User: The target is a GAF domain-containing protein from Chloroflexota.

Target sequence: MTVVLERLQPSQLQTAQVDIRVRVTSQVNITPFVARQKVNVLMLDKVGNLLHGGEPEMVLSDRLYWRVPVLLSTPSRGLLGQVGAILVNARTGETVADDTTLQDIADHAQRLFASSAL

Starting minibinder: QEIEFDPDDFFVFVPRELREFLYKLYDKKLKGMSDEEIKEAIREFLKENFTEASEKDIDELAELIFEKKDTLFARIIKSKDPDTFYFFPIAQ

Predicted structure:
């Protein structure tokens, strides 16, 4: 599980020991399998044909998510690399992707595909 | 010399097999399948390819694919060469 602490930034002039204890109570209603497949469908629906979900990881932000890496692969060249990630709400199954996120993935995939073809 | 496309293939397998399945499903739709028959075909495909998935997971994915089937098929038609990357415009 990856936890990101928003707004915690140590001073350049200080070091500190931080003791963080977190209790999270939430339902996980979406399996990593389902989260990955939702991202597979989202990519083919709205972005491009060679994009697919990788191994999901659970992350805690404002709530609990599956973070699904978005990978670019071709049949002849195999896995070319990761081009982004999509969050799937672990309780509701809602994919969290606006047009900016999808366009960034598309742009990264275009660059990676073009550079790997050469 | 071919590079085998494999390291997380259980989940990667779905995009390629989904494309092939949706192409066949669209061809059968032109022969008069009902919505109910289409949903059942999708469930059978998912069960055959994801034998360890729960019935709940299969049902949820089948509804998602059914909802999106026409859009996904349009994408498949536009992406004829499986080694070419096709971009789909993000709609307003």
């Amino acid at each position: 599980m990856t936890v990101v602490l928003e707004r915690l930034q140590p001073s350049q002039l200080q070091t500190a020991q931080v003791d963080i204890r977190v209790r999270v109570t939430s339902q996980v209603n979406i399996t990593p399998f389902v989260a990955r497949q939702k991202v597979n469908v989202l990519m083919l629906d709205k972005v491009g044909n060679l994009l697919h979900g990788g191994e999901p990881e659970m992350v805690l932000s404002d709530r609990l998510y599956w973070r699904v890496p978005v990978l670019l692969s071709t049949p002849s060249r195999g896995l070319l690399g990761q081009v982004g990630a999509i969050l799937v709400n672990a309780r509701t199954g809602e994919t969290v992707a606006d047009d900016t996120t999808l366009q960034d993935i598309a742009d990264h995939a275009q660059r990676l595909f073009a550079s790997s073809a050469l | 010399q071919e590079i085998e496309f494999d390291p997380d293939d259980f989940f990667v397998f779905v995009p390629r097999e989904l494309r092939e399945f949706l192409y066949k499903l669209y061809d059968k739709k032109l022969k008069g399948m009902s919505d109910e028959e289409i949903k059942e075909a999708i469930r059978e495909f998912l069960k055959e390819n994801f034998t360890e998935a729960s019935e709940k997971d299969i049902d949820e994915l089948a509804e998602l694919i059914f909802e999106k089937k026409d859009t996904l098929f349009a994408r498949i038609i536009k992406s004829k060469d499986p080694d070419t990357f096709y971009f789909f415009p993000i709609a307003q």

Expert: All structures and binding effects here are model predictions, not experimental findings.

User: What happens with isoleucine in place of the binder's Glu60, which forms a salt bridge with target Lys38?

Expert: Predicted binding is stronger, and this variant becomes the current lead. Ile60 only grazes target Ile30, Val34 and Lys38. The salt bridge seems dispensable, but the contacts don't explain the gain.

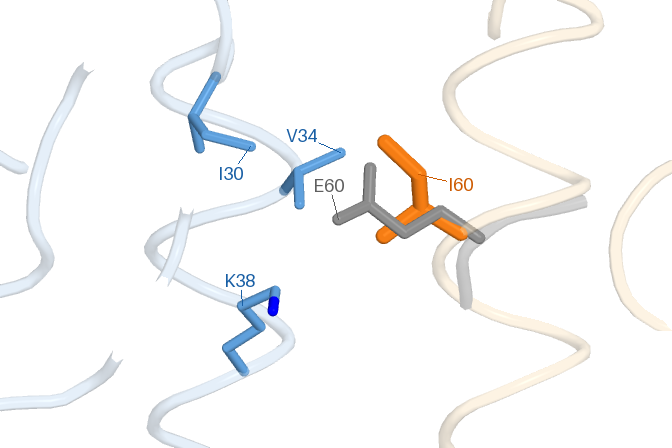
Isoleucine in place of Glu60, with the old side chain gray, the new one orange, and target Ile30, Val34 and Lys38 blue. Each close-up shows one of several predicted models, with close polar atoms joined by dashes; only those that persist from model to model count as bonds in the text.

User: And aspartate in place of Leu61, which rests against target Phe33 and Gln37?

Expert: Predicted affinity is far lower, and no reliable binding pose emerges. Burying a charge beside the target's aromatic ring is probably costly.

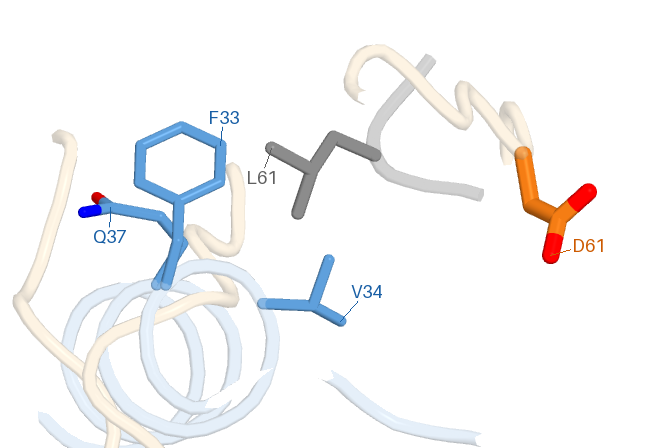
Aspartate in place of Leu61, overlaid on the lead's pose near target Phe33, Val34 and Gln37.

User: What about methionine in place of Phe11, alanine in place of Arg75 and valine in place of Ile76? In the current lead, Phe11 contacts target Asn40 and Val41. Arg75 lies against target Leu44 and hydrogen-bonds to the Asp45 backbone, while Ile76 brushes Leu44.

Expert: This variant scores far below the lead. The pose shifts: Met11 meets target Leu50, Ala75 keeps Leu44 without the hydrogen bond, and Val76 has no stable contact. The lost bond may matter, though no edit is isolated.

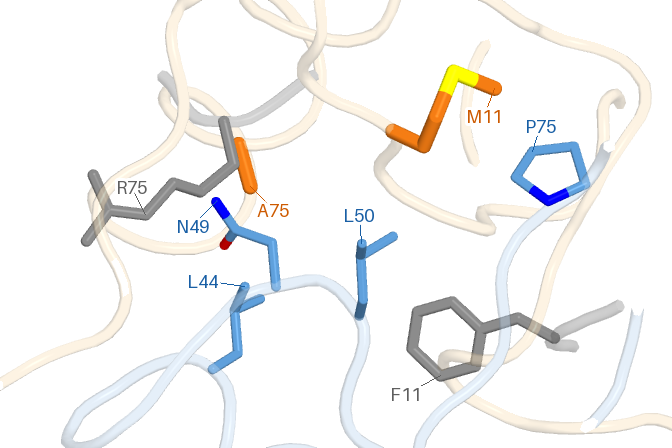
Methionine and alanine in place of Phe11 and Arg75, overlaid in the new pose near target Leu44, Asn49 and Leu50.

User: How about leucine in place of Phe13, glycine in place of Ala53 and alanine in place of Leu61? Phe13 has no stable contact, Ala53 touches target Phe33, and Leu61 touches Phe33 and Gln37.

Expert: Predicted binding is much weaker, with no dependable pose. Shrinking both side chains beside target Phe33 plausibly strips away nonpolar packing.

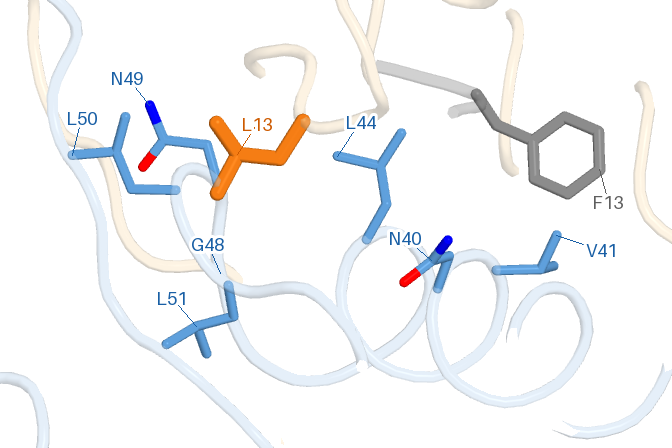
Leucine in place of Phe13, overlaid on the lead's pose near target Asn40, Leu44 and Leu50.

User: What of alanine in place of Asp57, which hydrogen-bonds to target Thr31 and sits against Phe33 and Val34?

Expert: The edit is predicted to be strongly deleterious, leaving the pose uncertain. Alanine's side chain cannot hydrogen-bond, which suggests the link to Thr31 anchors this binder helix.

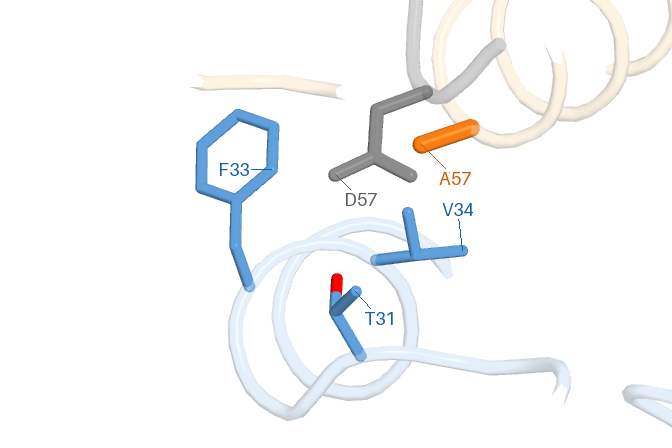
Alanine in place of Asp57, beside target Thr31, Phe33 and Val34.

User: And proline in place of Phe10, which makes no lasting target contact?

Expert: It is predicted to be neutral, so the lead stays. Pro10 also stays clear of the target, which probably explains the tolerance.

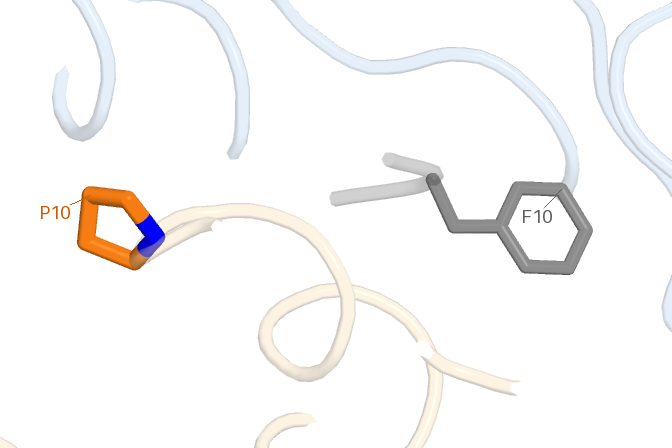
Proline in place of Phe10, overlaid in the new pose, with no target residue nearby.

User: What about leucine in place of Phe10, glutamine in place of Leu72 and serine in place of Ile90? Phe10 is uninvolved, the binder's Leu72 contacts target Val41 and Leu44, and Ile90 contacts target Asp99, Leu102 and Gln103.

Expert: Predicted affinity drops sharply. Leu10 makes no steady contact, Gln72 lies against target Asp45 instead, and Ser90 just reaches Gln103. The polar replacements likely give up useful hydrophobic packing.

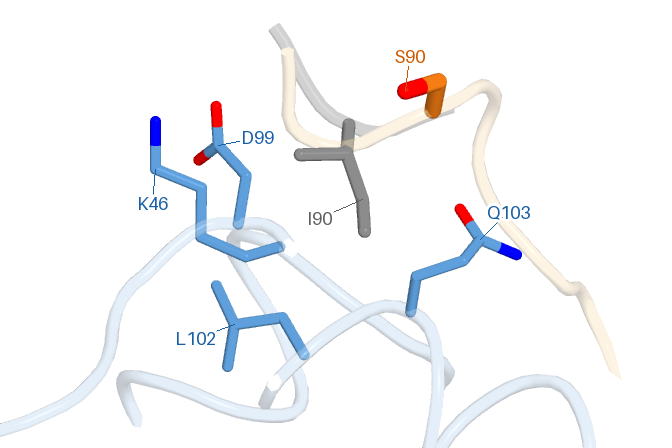
Serine in place of Ile90, near target Asp99, Leu102 and Gln103.

User: What happens with serine in place of Pro15, leucine in place of Phe87 and tryptophan in place of Phe88? Pro15 has no stable contact, and Phe87 touches target Ala106 and Gln110. Phe88 touches target Leu44, Val47 and Gly48, pairing backbones with Val47.

Expert: Predicted binding is stronger, making this the current lead. Ser15 grazes target Asn49, and Leu87 adds Val47. Trp88 keeps the old contacts, adds Lys46 and Asn49, and hydrogen-bonds to the Leu44 backbone. Its ring NH, which phenylalanine lacks, may help, but the edits share the credit.

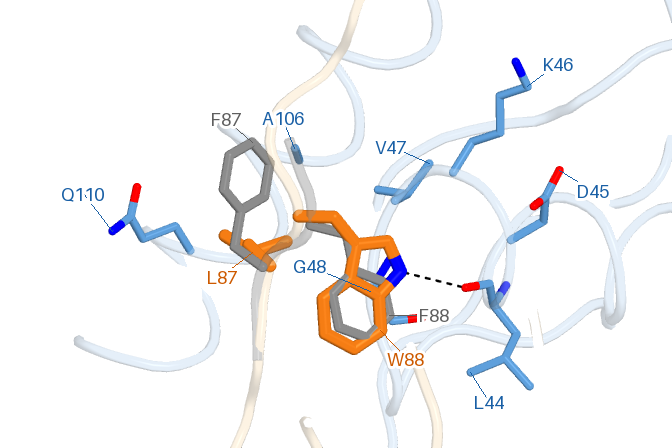
Leucine and tryptophan in place of Phe87 and Phe88, near target Leu44, Val47, Ala106 and Gln110.

User: How about isoleucine in place of Phe50, threonine in place of Leu61 and tryptophan in place of Leu64? Phe50 and Leu61 both contact target Phe33 and Gln37, and Leu64 contacts target Lys38 and Val41.

Expert: The variant scores below the lead. Ile50 keeps only Phe33, and Thr61 only Gln37. Trp64 retains its neighbors and hydrogen-bonds to the Lys38 backbone, but thinner packing around Phe33 may outweigh that.

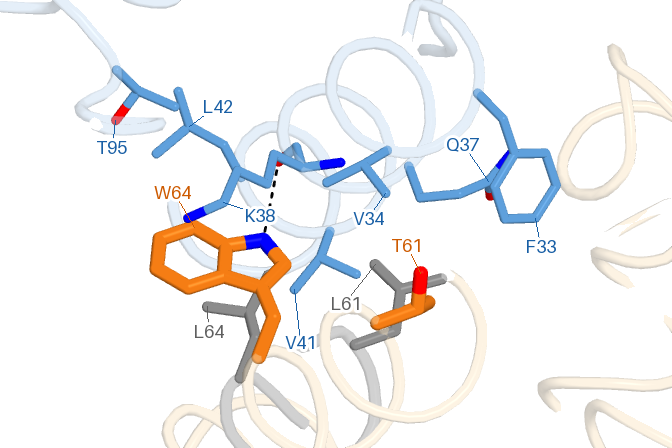
Threonine and tryptophan in place of Leu61 and Leu64, near target Phe33, Gln37, Lys38 and Val41.

User: And proline in place of Asp57, valine in place of Ile60 and leucine in place of Phe85? Asp57 bonds to target Thr31, Ile60 skims Val34 and Lys38, and Phe85 contacts target Leu50, Leu51, Leu72, Ala109 and Phe113.

Expert: Predicted affinity is lower. Pro57 still touches Phe33 and Val34, Val60 rests on Val34, and Leu85 loses Leu51 and Leu72. The missing Thr31 bond is a likely cause, given alanine's result at 57.

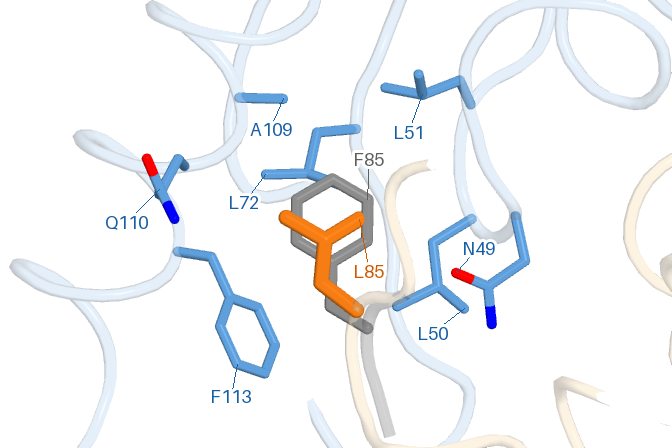
Leucine in place of Phe85, near target Leu50, Ala109 and Phe113.

User: What of glutamate in place of Arg16, glycine in place of Asp57 and histidine in place of Ser79? Arg16 has no lasting contact, Asp57 bonds to target Thr31, and Ser79 touches target Asn49.

Expert: Predicted binding is far weaker. Glu16 and His79 make no stable contact, and Gly57 only brushes target Val34. Losing the Thr31 bond again probably contributes.

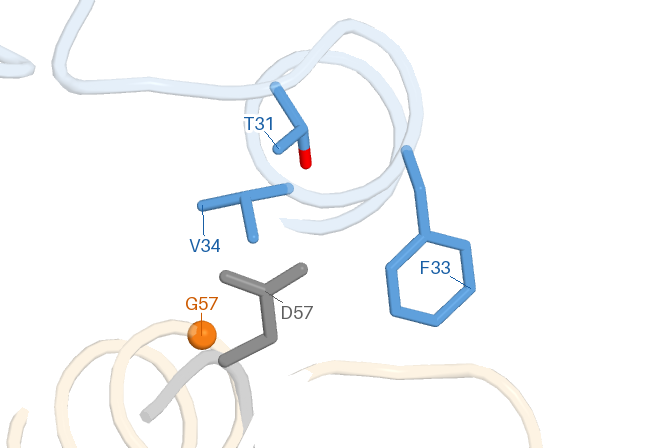
Glycine in place of Asp57, beside target Thr31, Phe33 and Val34.

User: What about tryptophan in place of Phe10, with leucines in place of Phe85 and Tyr86? Phe10 is uninvolved, Phe85 sits in the target's nonpolar patch around Leu50, and Tyr86 touches target Asn49 and bonds to it through the backbone.

Expert: The combination is predicted to be beneficial and becomes the current lead. Trp10 grazes target Gln37, Leu85 contacts Leu50, Ala109 and Phe113, and Leu86 preserves the Asn49 bonds. The binder's Pro82 also gains target Pro75. These contacts don't clearly explain the improvement, but neither 85 nor 86 seems to need a ring.

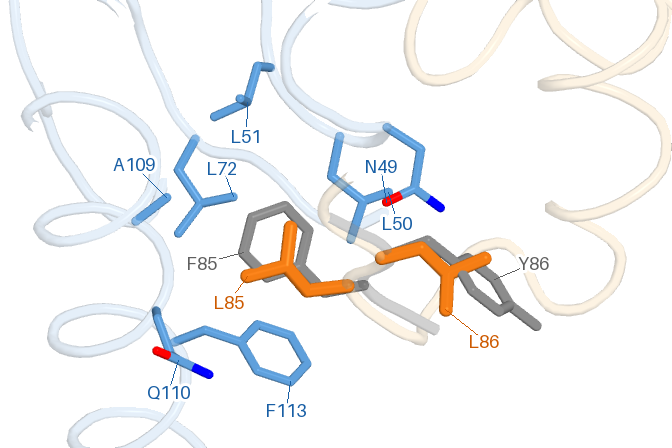
Leucines in place of Phe85 and Tyr86, near target Asn49, Leu50 and Phe113.

User: And threonine in place of Phe13, methionine in place of Asp57 and tyrosine in place of Pro82? Phe13 has no stable contact, Asp57 bonds to target Thr31 and touches Phe33 and Val34, and Pro82 touches target Pro75.

Expert: This scores well below the lead. Thr13 stays uninvolved, Tyr82 adds target Leu50, and Met57 keeps only Val34. Nonpolar bulk apparently cannot replace aspartate's hydrogen bond, though the other edits may contribute.

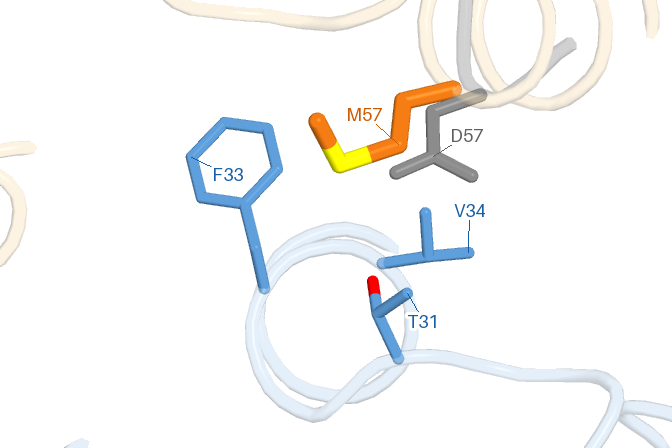
Methionine in place of Asp57, beside target Thr31, Phe33 and Val34.

User: How about leucines in place of Val12 and Phe13, with phenylalanine in place of Leu64? Only Leu64 has steady contacts, with target Lys38 and Val41.

Expert: Predicted binding is weaker. Leu12 skims target Pro75, Leu13 makes no lasting contact, and Phe64 keeps the same partners. The binder's Ser79 loses target Asn49, but the cause of the decline is unclear.

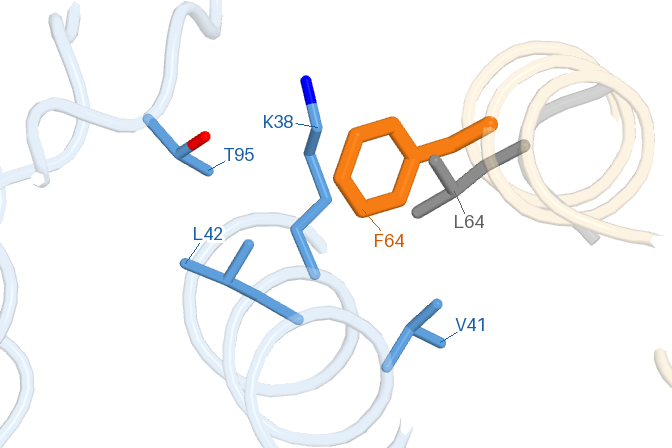
Phenylalanine in place of Leu64, near target Lys38 and Val41.

User: What of valine in place of Leu86, which touches target Asn49 and bonds to it through the backbone?

Expert: Predicted affinity is essentially unchanged, and the lead stays. Val86 loses the packing but keeps the hydrogen bonds, suggesting that the backbone matters most here.

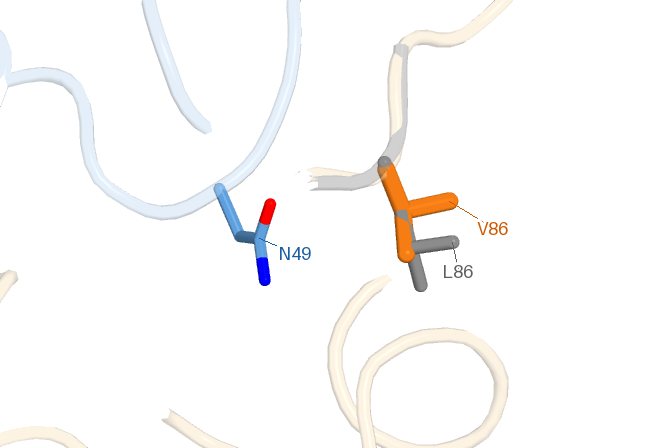
Valine in place of Leu86, beside target Asn49.

User: And leucine in place of Trp10, isoleucine in place of Phe50 and serine in place of Leu64? Trp10 grazes target Gln37, Phe50 contacts Phe33, and Leu64 contacts Lys38 and Val41.

Expert: The set is predicted to be highly deleterious. Leu10 brushes target Gln37 and Asn40, and Ile50 keeps Phe33. Ser64 loses Val41 and hardly reaches Lys38, so lost hydrophobic packing is a plausible factor.

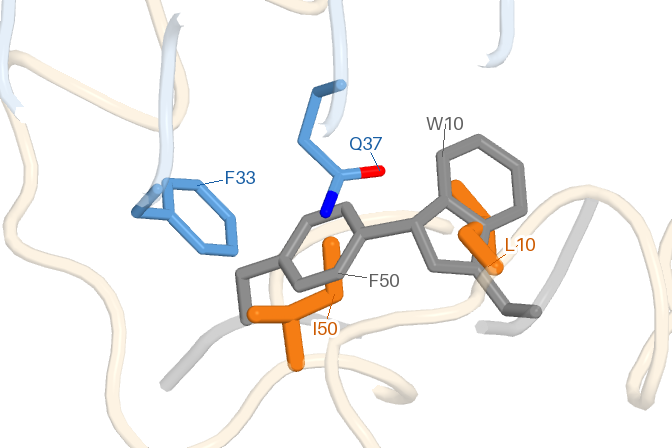
Leucine and isoleucine in place of Trp10 and Phe50, near target Phe33 and Gln37.

User: What about leucine in place of Arg75, which lies against target Leu44 and hydrogen-bonds to the Asp45 backbone?

Expert: Predicted binding is much weaker. Leu75 touches target Leu44 and Asn49 but loses the bond, and the binder's Leu72 and Ile76 lose contacts too. Arginine's long, hydrogen-bonding side chain probably keeps this stretch of helix seated.

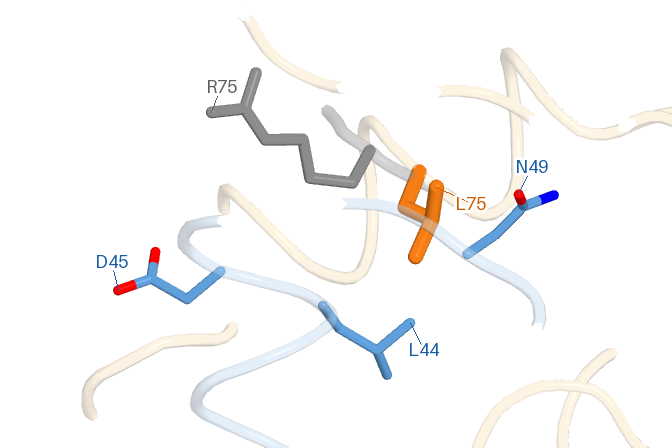
Leucine in place of Arg75, near target Leu44, Asp45 and Asn49.

User: Which design is best overall, and what does this target want?

Expert: The current lead, carrying Trp10, Ser15, Ile60, Leu85, Leu86, Leu87 and Trp88, has far stronger predicted binding than the start.

Final sequence: QEIEFDPDDWFVFVSRELREFLYKLYDKKLKGMSDEEIKEAIREFLKENFTEASEKDIDILAELIFEKKDTLFARIIKSKDPDTLLLWPIAQ

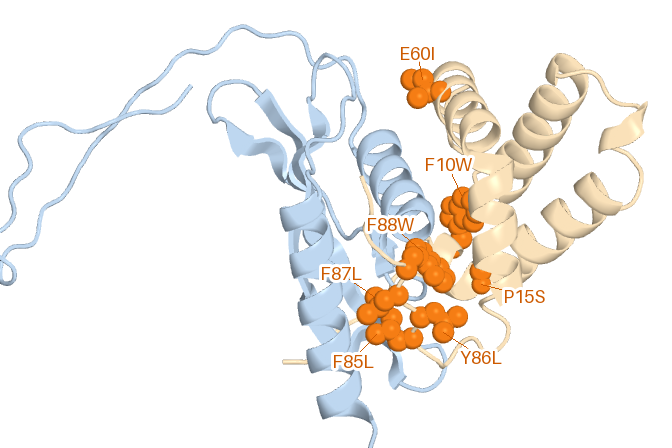
The final complex, with the target pale blue, the binder pale orange and changed side chains as orange spheres.

Along the binder's helix, the predictions favor Asp57 bonding to target Thr31, Leu61 against target Phe33 and Gln37, and Arg75 bonding to the target's Asp45 backbone. Lone edits show sensitivity at each. Grouped edits suggest keeping Phe50 by target Phe33, and the binder's Leu64 and Leu72 over target Val41.

In the binder's terminal loop, they favor backbone bonds from 86 and 88 to target Asn49 and Val47, with nonpolar side chains alongside. The best design sets Leu85 against target Leu50 and Phe113, Leu87 against Ala106, Ile90 against Leu102, and Trp88 bonding to the Leu44 backbone.

Binder positions 10 and 86 tolerate some variety, and isoleucine is preferred to glutamate at 60. The predictions argue against removing the hydrogen bonds at 57 and 75, placing a negative charge at 61, or putting small or polar residues over the target's hydrophobic patches.